# Designing a nanobody against RaiA

The nanobody studied here covers the N-terminal strand and neighbouring helix of the bacterial ribosome-associated translation inhibitor RaiA. All structures and binding effects described are computed, and none has been measured.

Target sequence: MDVRITTRHVSLSDSFAAHATERAHKLAKYEPRLIAVDLIFEDDHGQFSTEARAEVPGIPTLVARATGTSKRKTLDEAMQKLGRRLRRERSKRVDHQAPPSGAVIGE

Starting nanobody: QVQLAESGGGLVQAGGSLRLSCAASGRTSSLFIMGWFRQAPGKERDFVAGIITSSGSAYYADSVKGRFTITRDNYKNTLYLQMDSLKPEDTAVYYCKGQGFGSTGPKSYSVWGQGTLVTVSS

Backbone model:
Amino acid sequence: MDVRITTRHVSLSDSFAAHATERAHKLAKYEPRLIAVDLIFEDDHGQFSTEARAEVPGIPTLVARATGTSKRKTLDEAMQKLGRRLRRERSKRVDHQAPPSGAVIGE
Amino acid sequence: QVQLAESGGGLVQAGGSLRLSCAASGRTSSLFIMGWFRQAPGKERDFVAGIITSSGSAYYADSVKGRFTITRDNYKNTLYLQMDSLKPEDTAVYYCKGQGFGSTGPKSYSVWGQGTLVTVSS
């Protein structure tokens, strides 16, 4: 999947951007059909925010947000929330498409 | 500003090995991560392995951990994927990816190679 980082009024070190991208790549374990993850970072006088968006075929874009004073903790919280939402949305789709017999399982 | 070219794909029997190469050129110092992805017919492009360019730390998808090794030669600006214990399920077009920040914008960018085909016969 593609990972896109946008910053607003904040500068990210290469090591932080790499950590964020690594976390996003690992979201694929929750949904193999994941197309893209968009990460938006903002810093407002020490109040850091992360918005994470996931694109999956056939469902609306999933969004999770976190704010706080620690960049890494805020990123990790947003990614955990997005991961839980990805897992929940996949479970809904599997439950609808995996009856005991007679159904074709989609991608 | 960055260009990627993969090579090393081919046909191999299950249990065999291949090594993929990705030559990077242009403004490669802007890349903070590089990685390998694969796309099987009828499926989405799936993450395989990544490497953090500043530290050399590697990370892997669960499906390839212990079988695949990603490395980078900073001198040659070349990314490698050593694929061992290959399975038919590893059959896909393999893509090299680089990710960095542009010189002028607040957005990161991704660059992709054109892909190299790996076929694993049973």

Numbering is sequential along each chain, without an antibody scheme. Each design mutates the current lead, the best nanobody so far.

## Design 1: S108F

Problem: Ser108 in the binder's CDR3 lies against target Ile5, hydrogen-bonding to its backbone through both main chain and hydroxyl. What does phenylalanine do here?

Solution: It ranks far lower, and the starting nanobody stays. No reliable binding pose emerges, so contacts cannot explain the drop.

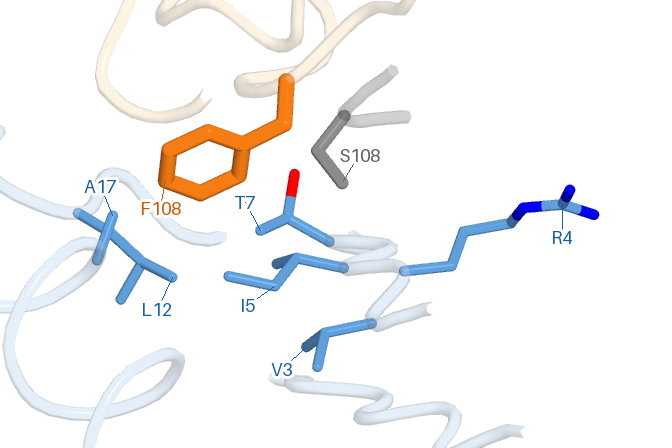
S108F, with the old side chain gray, the new one orange, and target residues including Val3, Arg4 and Ile5 blue. The close-ups each come from a single predicted structure, whose polar contacts are dashed; some don't hold up in repeat predictions, and the text doesn't count them.

## Design 2: I52V

Problem: Ile52 in CDR2 rests on Ala18 of the target helix. How does valine, one carbon smaller, compare?

Solution: I52V is predicted to improve binding and joins the current lead. Valine still touches Ala18, and binder Glu44 now meets target Ile35. The smaller group apparently suffices, though the local contacts do not explain the gain.

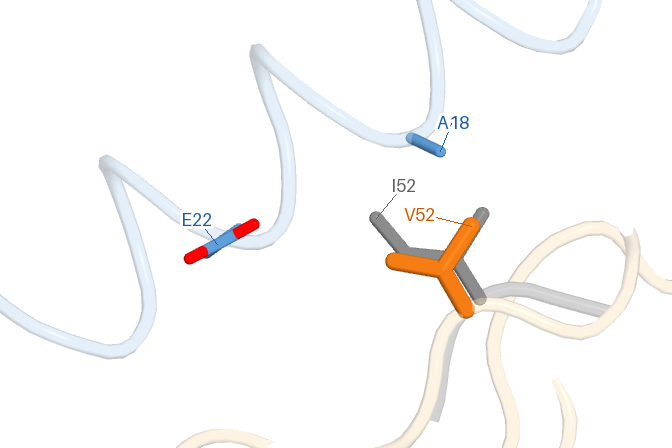
I52V beside target Ala18 and Glu22.

## Design 3: I33V

Problem: Ile33 in CDR1 contacts target Ala18 and Thr21. What follows from shortening it to valine?

Solution: The mutation is predicted to be neutral and is not kept. Valine reaches both partners, suggesting that the extra carbon is dispensable.

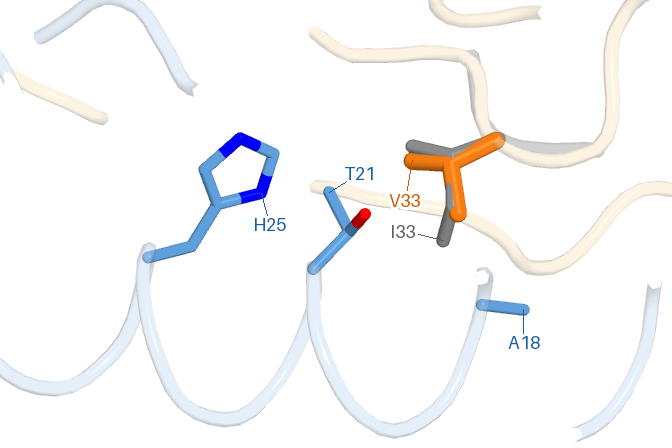
I33V near target Ala18, Thr21 and His25.

## Design 4: F32Y

Problem: Phe32 in CDR1 covers Asp14, Ala17 and Ala18 on the target helix. Does adding a hydroxyl matter?

Solution: The design ranks about the same, leaving the current lead unchanged. Tyrosine covers the same patch, presumably because the ring does the work.

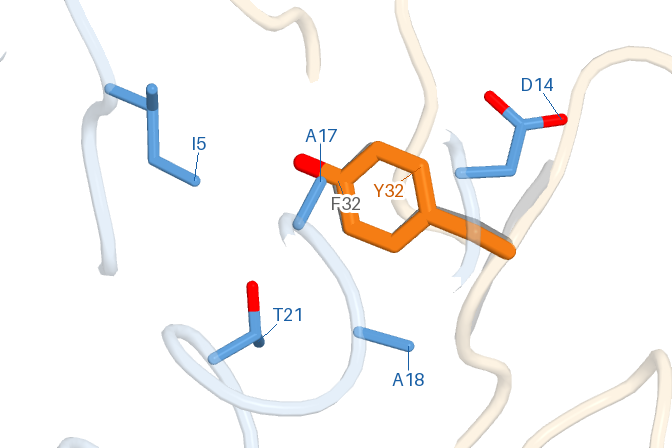
F32Y beside target Asp14, Ala17 and Ala18.

## Design 5: F32M

Problem: What if flexible methionine replaces binder Phe32 against target Asp14, Ala17 and Ala18?

Solution: F32M is predicted to impair binding severely and is dropped. The nanobody cannot be placed with confidence. A flexible chain may substitute poorly for a flat ring.

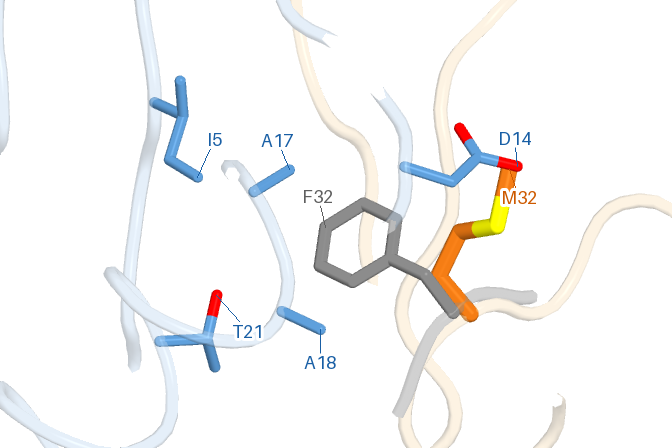
F32M laid onto the current lead's pose, near target Asp14, Ala17 and Ala18.

## Design 6: K97R

Problem: Lys97 in CDR3 forms a salt bridge with target Asp2. How does arginine, also positive, fare?

Solution: It ranks far lower, so lysine stays. Arginine keeps the bridge and adds a hydrogen bond to the target's Val3 backbone, but binder Phe37 loses target His25, and binder Tyr59 loses target Lys26. Accommodating the larger group may disturb packing on the helix.

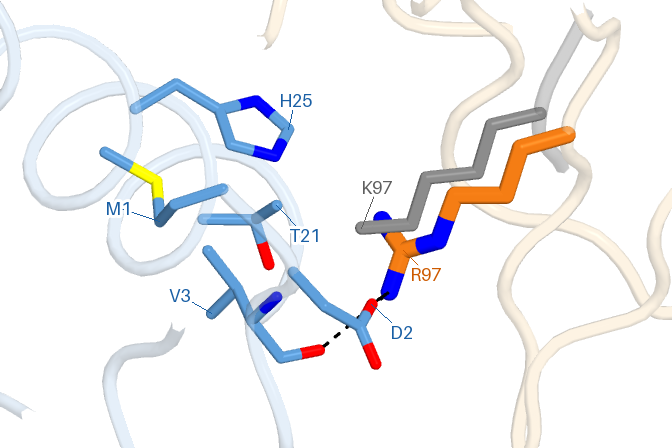
K97R near target Asp2, Val3 and His25.

## Design 7: F32S

Problem: Binder Phe32 spans target Asp14, Ala17 and Ala18. What happens with small, polar serine?

Solution: The mutation is predicted to be strongly deleterious and is discarded. The pose is uncertain, but serine is probably too small to cover the alanines.

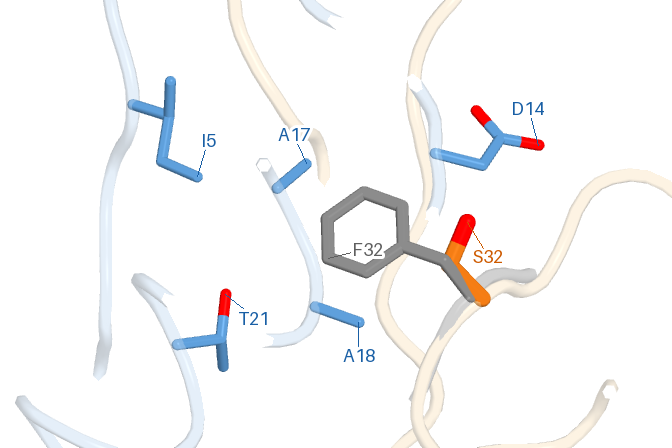
F32S laid onto the current lead's pose, beside target Asp14, Ala17 and Ala18.

## Design 8: F101I

Problem: Phe101 in CDR3 touches both Ile5 on the target strand and Ala17 on its helix. How does isoleucine compare?

Solution: F101I ranks far lower and is set aside. Isoleucine only grazes target Leu12, and the pose shifts. Binder Phe32 and Ile33 leave target Ala18, with Phe32 gaining target Ile5. In the framework, Phe37 trades target Met1 for Asp2, while Phe47 picks up Met1. The ring at 101 likely anchors the binder between strand and helix.

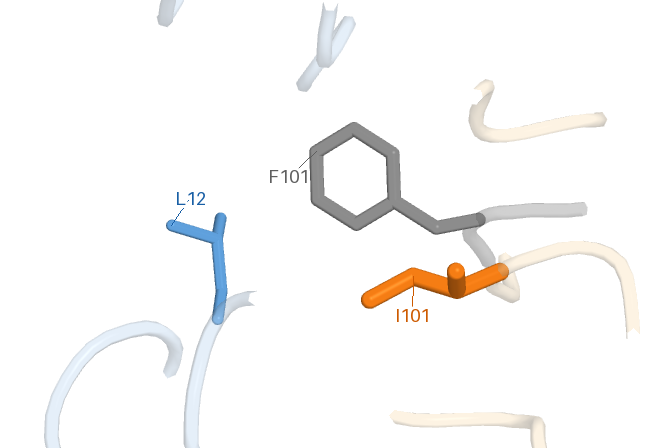
F101I near target Leu12, with the old binder laid onto the new pose.

## Design 9: Q99Y

Problem: Gln99 in CDR3 hydrogen-bonds to the backbone of target Val3. What is the effect of tyrosine?

Solution: Q99Y is predicted to be beneficial, making I52V+Q99Y the current lead. Tyrosine gives up the backbone bond but nestles against target Val3, Thr21 and His25, hydrogen-bonding to the histidine. Bridging strand and helix seems to outweigh this loss and the separation of binder Phe37 and Glu44 from target Met1 and Ile35, respectively.

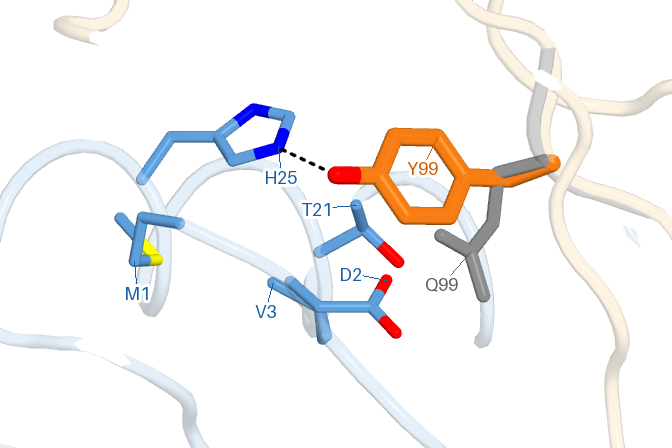
Q99Y among target Val3, Thr21 and His25.

## Design 10: S108F

Problem: Binder Ser108 still touches and hydrogen-bonds to target Ile5. How does phenylalanine fare with Tyr99 in the binder?

Solution: This time it is predicted to be neutral, and serine stays. The ring lies along target Val3, Arg4 and Ile5, and binder Ile33 gains target Glu22. Serine's hydrogen bonds disappear, as does the backbone pairing of binder Pro106 with target Thr7. Binder Tyr99 and Phe101 also lose target Val3 and Ile5, respectively. New packing may offset these losses in this background.

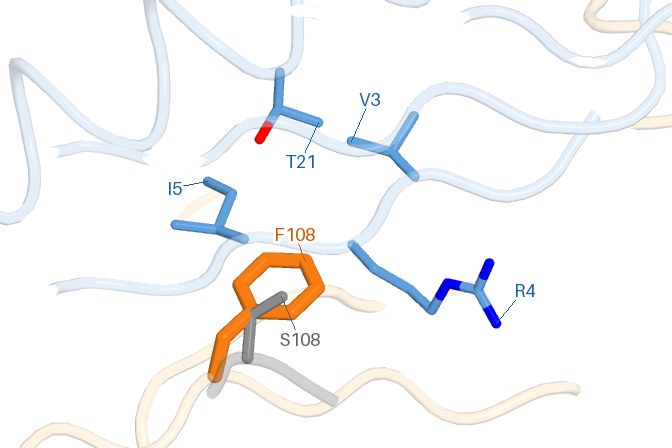
S108F beside target Val3, Arg4, Ile5 and Thr21.

## Design 11: F101T

Problem: Binder Phe101 links target Ile5 and Ala17. What does threonine do in its place?

Solution: It is predicted to impair binding greatly and is not adopted. Threonine merely brushes target Asp14, apparently too short to reach either former partner.

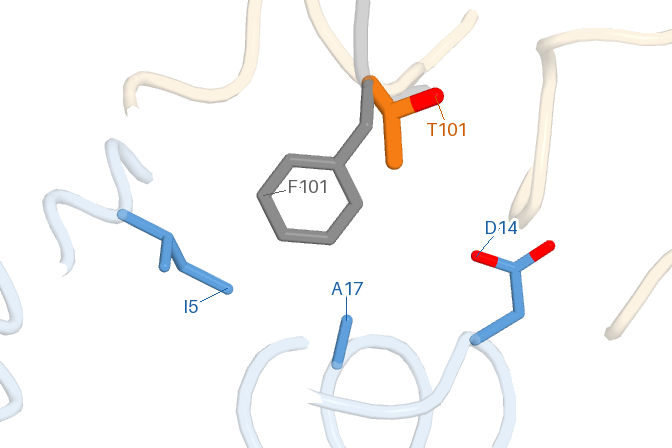
F101T near target Ile5, Asp14 and Ala17.

## Design 12: Y59F

Problem: Tyr59 in CDR2 lies against target Glu22, His25 and Lys26 and hydrogen-bonds to His25. What does removing its hydroxyl do?

Solution: The design ranks far lower, so tyrosine remains. Phenylalanine touches only Glu22, suggesting that the hydrogen bond holds the ring against the wider patch.

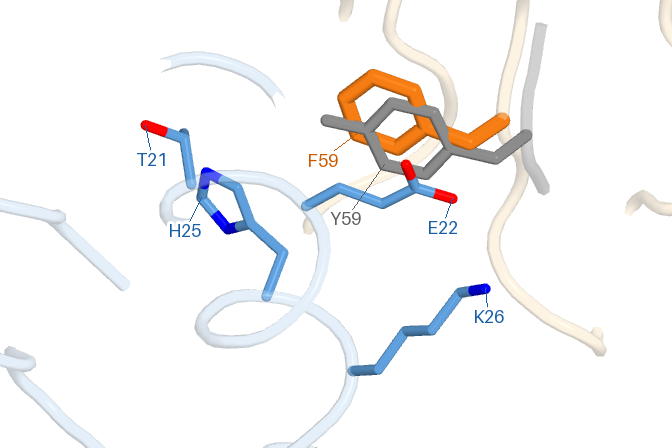
Y59F beside target Glu22, His25 and Lys26.

## Design 13: I33V

Problem: Binder Ile33 contacts target Ala18 and Thr21. How does valine fare in the I52V+Q99Y background?

Solution: It ranks higher, and I33V+I52V+Q99Y becomes the current lead. Its partners are unchanged, so contacts do not explain the gain. Because binder Tyr99 also touches Thr21, a smaller neighbour might now fit better.

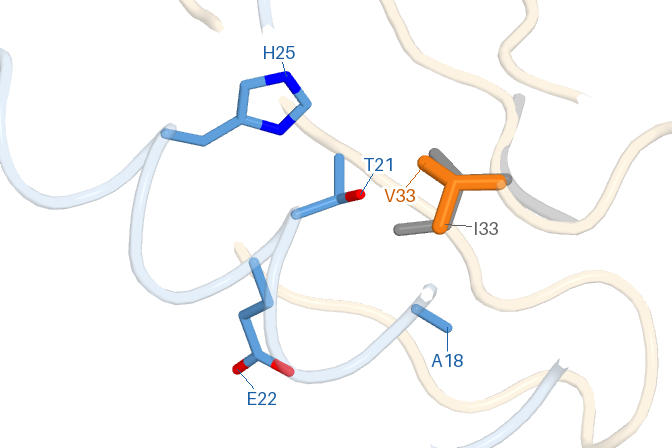
I33V near target Ala18, Thr21, Glu22 and His25.

## Design 14: F32L

Problem: Binder Phe32 sits over target Asp14, Ala17 and Ala18. How does branched, hydrophobic leucine compare?

Solution: F32L is predicted to be strongly deleterious and is dropped. Leucine retains Asp14 but loses both alanines. Taken together, the variants here point to a need for an aromatic ring.

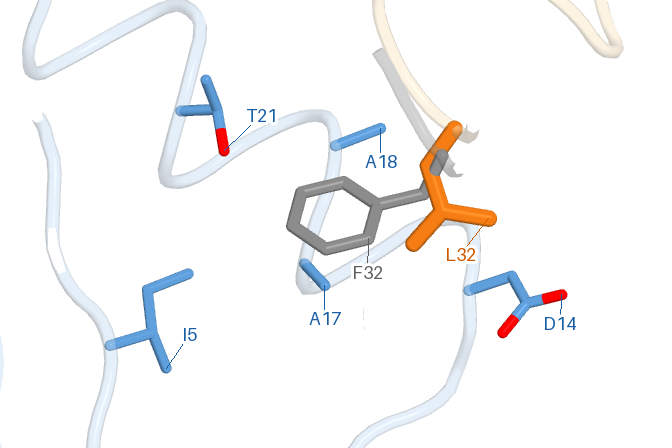
F32L beside target Asp14, Ala17 and Ala18.

## Design 15: Y59N

Problem: Binder Tyr59 contacts target Glu22, His25 and Lys26, with a hydrogen bond to His25. What happens with asparagine?

Solution: The design ranks far lower, and the current lead stands. Asparagine scarcely reaches Glu22, and binder Lys97 loses a hydrogen bond to the target's Met1 backbone. This position seems to need both the ring's reach and its polar tip.

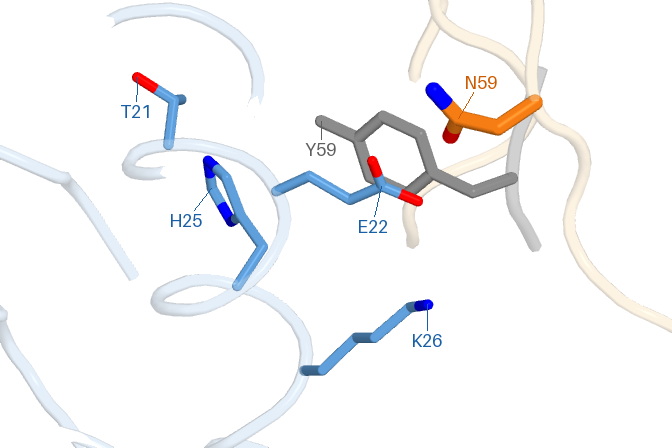
Y59N near target Glu22, His25 and Lys26.

## Design 16: S108E

Problem: Binder Ser108 rests against target Ile5 and hydrogen-bonds to its backbone. What is the effect of glutamate?

Solution: S108E is predicted to impair binding sharply and is discarded. No dependable pose is found. Glutamate cannot donate a hydrogen bond as serine's hydroxyl does, and may lack the compensating packing that phenylalanine sometimes provides.

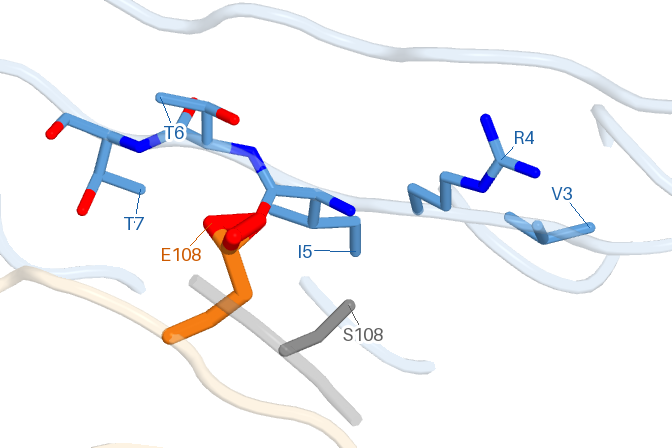
S108E along the target strand from Val3 to Thr7.

## Design 17: F101V

Problem: What if valine replaces binder Phe101 between target Ile5 and Ala17?

Solution: It ranks far lower and is not kept. Valine makes only glancing contact with target Asp14, and binder Lys97 loses its bond to the target's Met1 backbone. Like isoleucine and threonine, valine probably cannot span the gap.

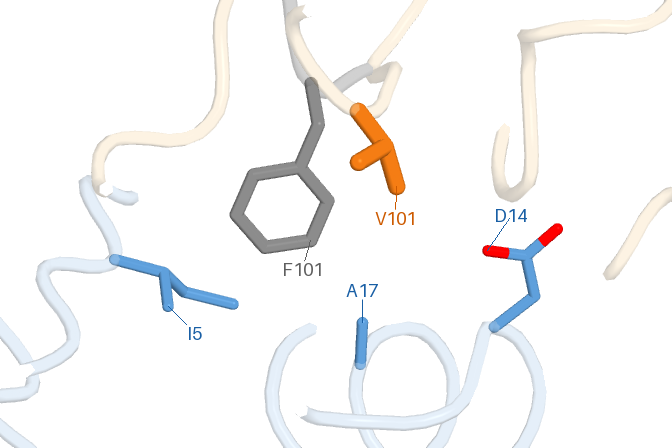
F101V near target Ile5, Asp14 and Ala17.

## The final design

The best design overall is I33V+I52V+Q99Y, which ranks far higher than the starting nanobody and has a confidently predicted interface.

Final sequence: QVQLAESGGGLVQAGGSLRLSCAASGRTSSLFVMGWFRQAPGKERDFVAGIVTSSGSAYYADSVKGRFTITRDNYKNTLYLQMDSLKPEDTAVYYCKGYGFGSTGPKSYSVWGQGTLVTVSS

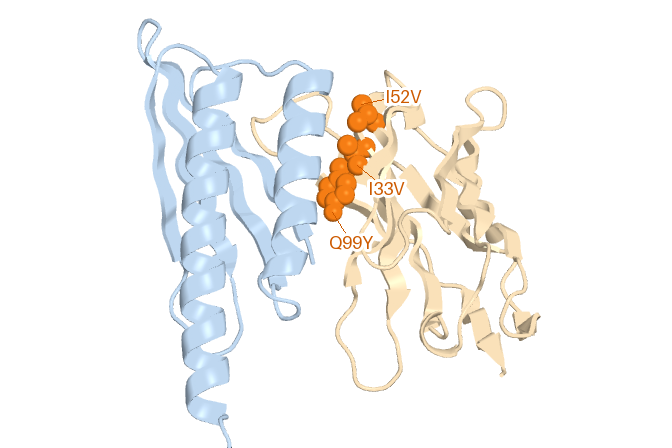
The final complex, with the target pale blue, the binder pale orange, and the I33V+I52V+Q99Y side chains as orange spheres.

## What RaiA wants from a binder

The predictions favor aromatic side chains at the binder's main contact points: phenylalanine or tyrosine at 32 over the helix alanines, Phe101 between strand and helix, and tyrosines at 59 and 99 that hydrogen-bond to target His25. Compact valines suit binder positions 52 and 33, although the benefit at 33 appears only with Tyr99 present.

Along the strand, they favor polar pairing: binder Lys97 and Ser110 with target Asp2, binder Ser108 with target Ile5, and the backbone of binder Pro106 with target Thr7.

They disfavor non-aromatic replacements at binder positions 32 and 101, loss of the ring or hydroxyl at 59, arginine at 97 and glutamate at 108, where phenylalanine is at best neutral.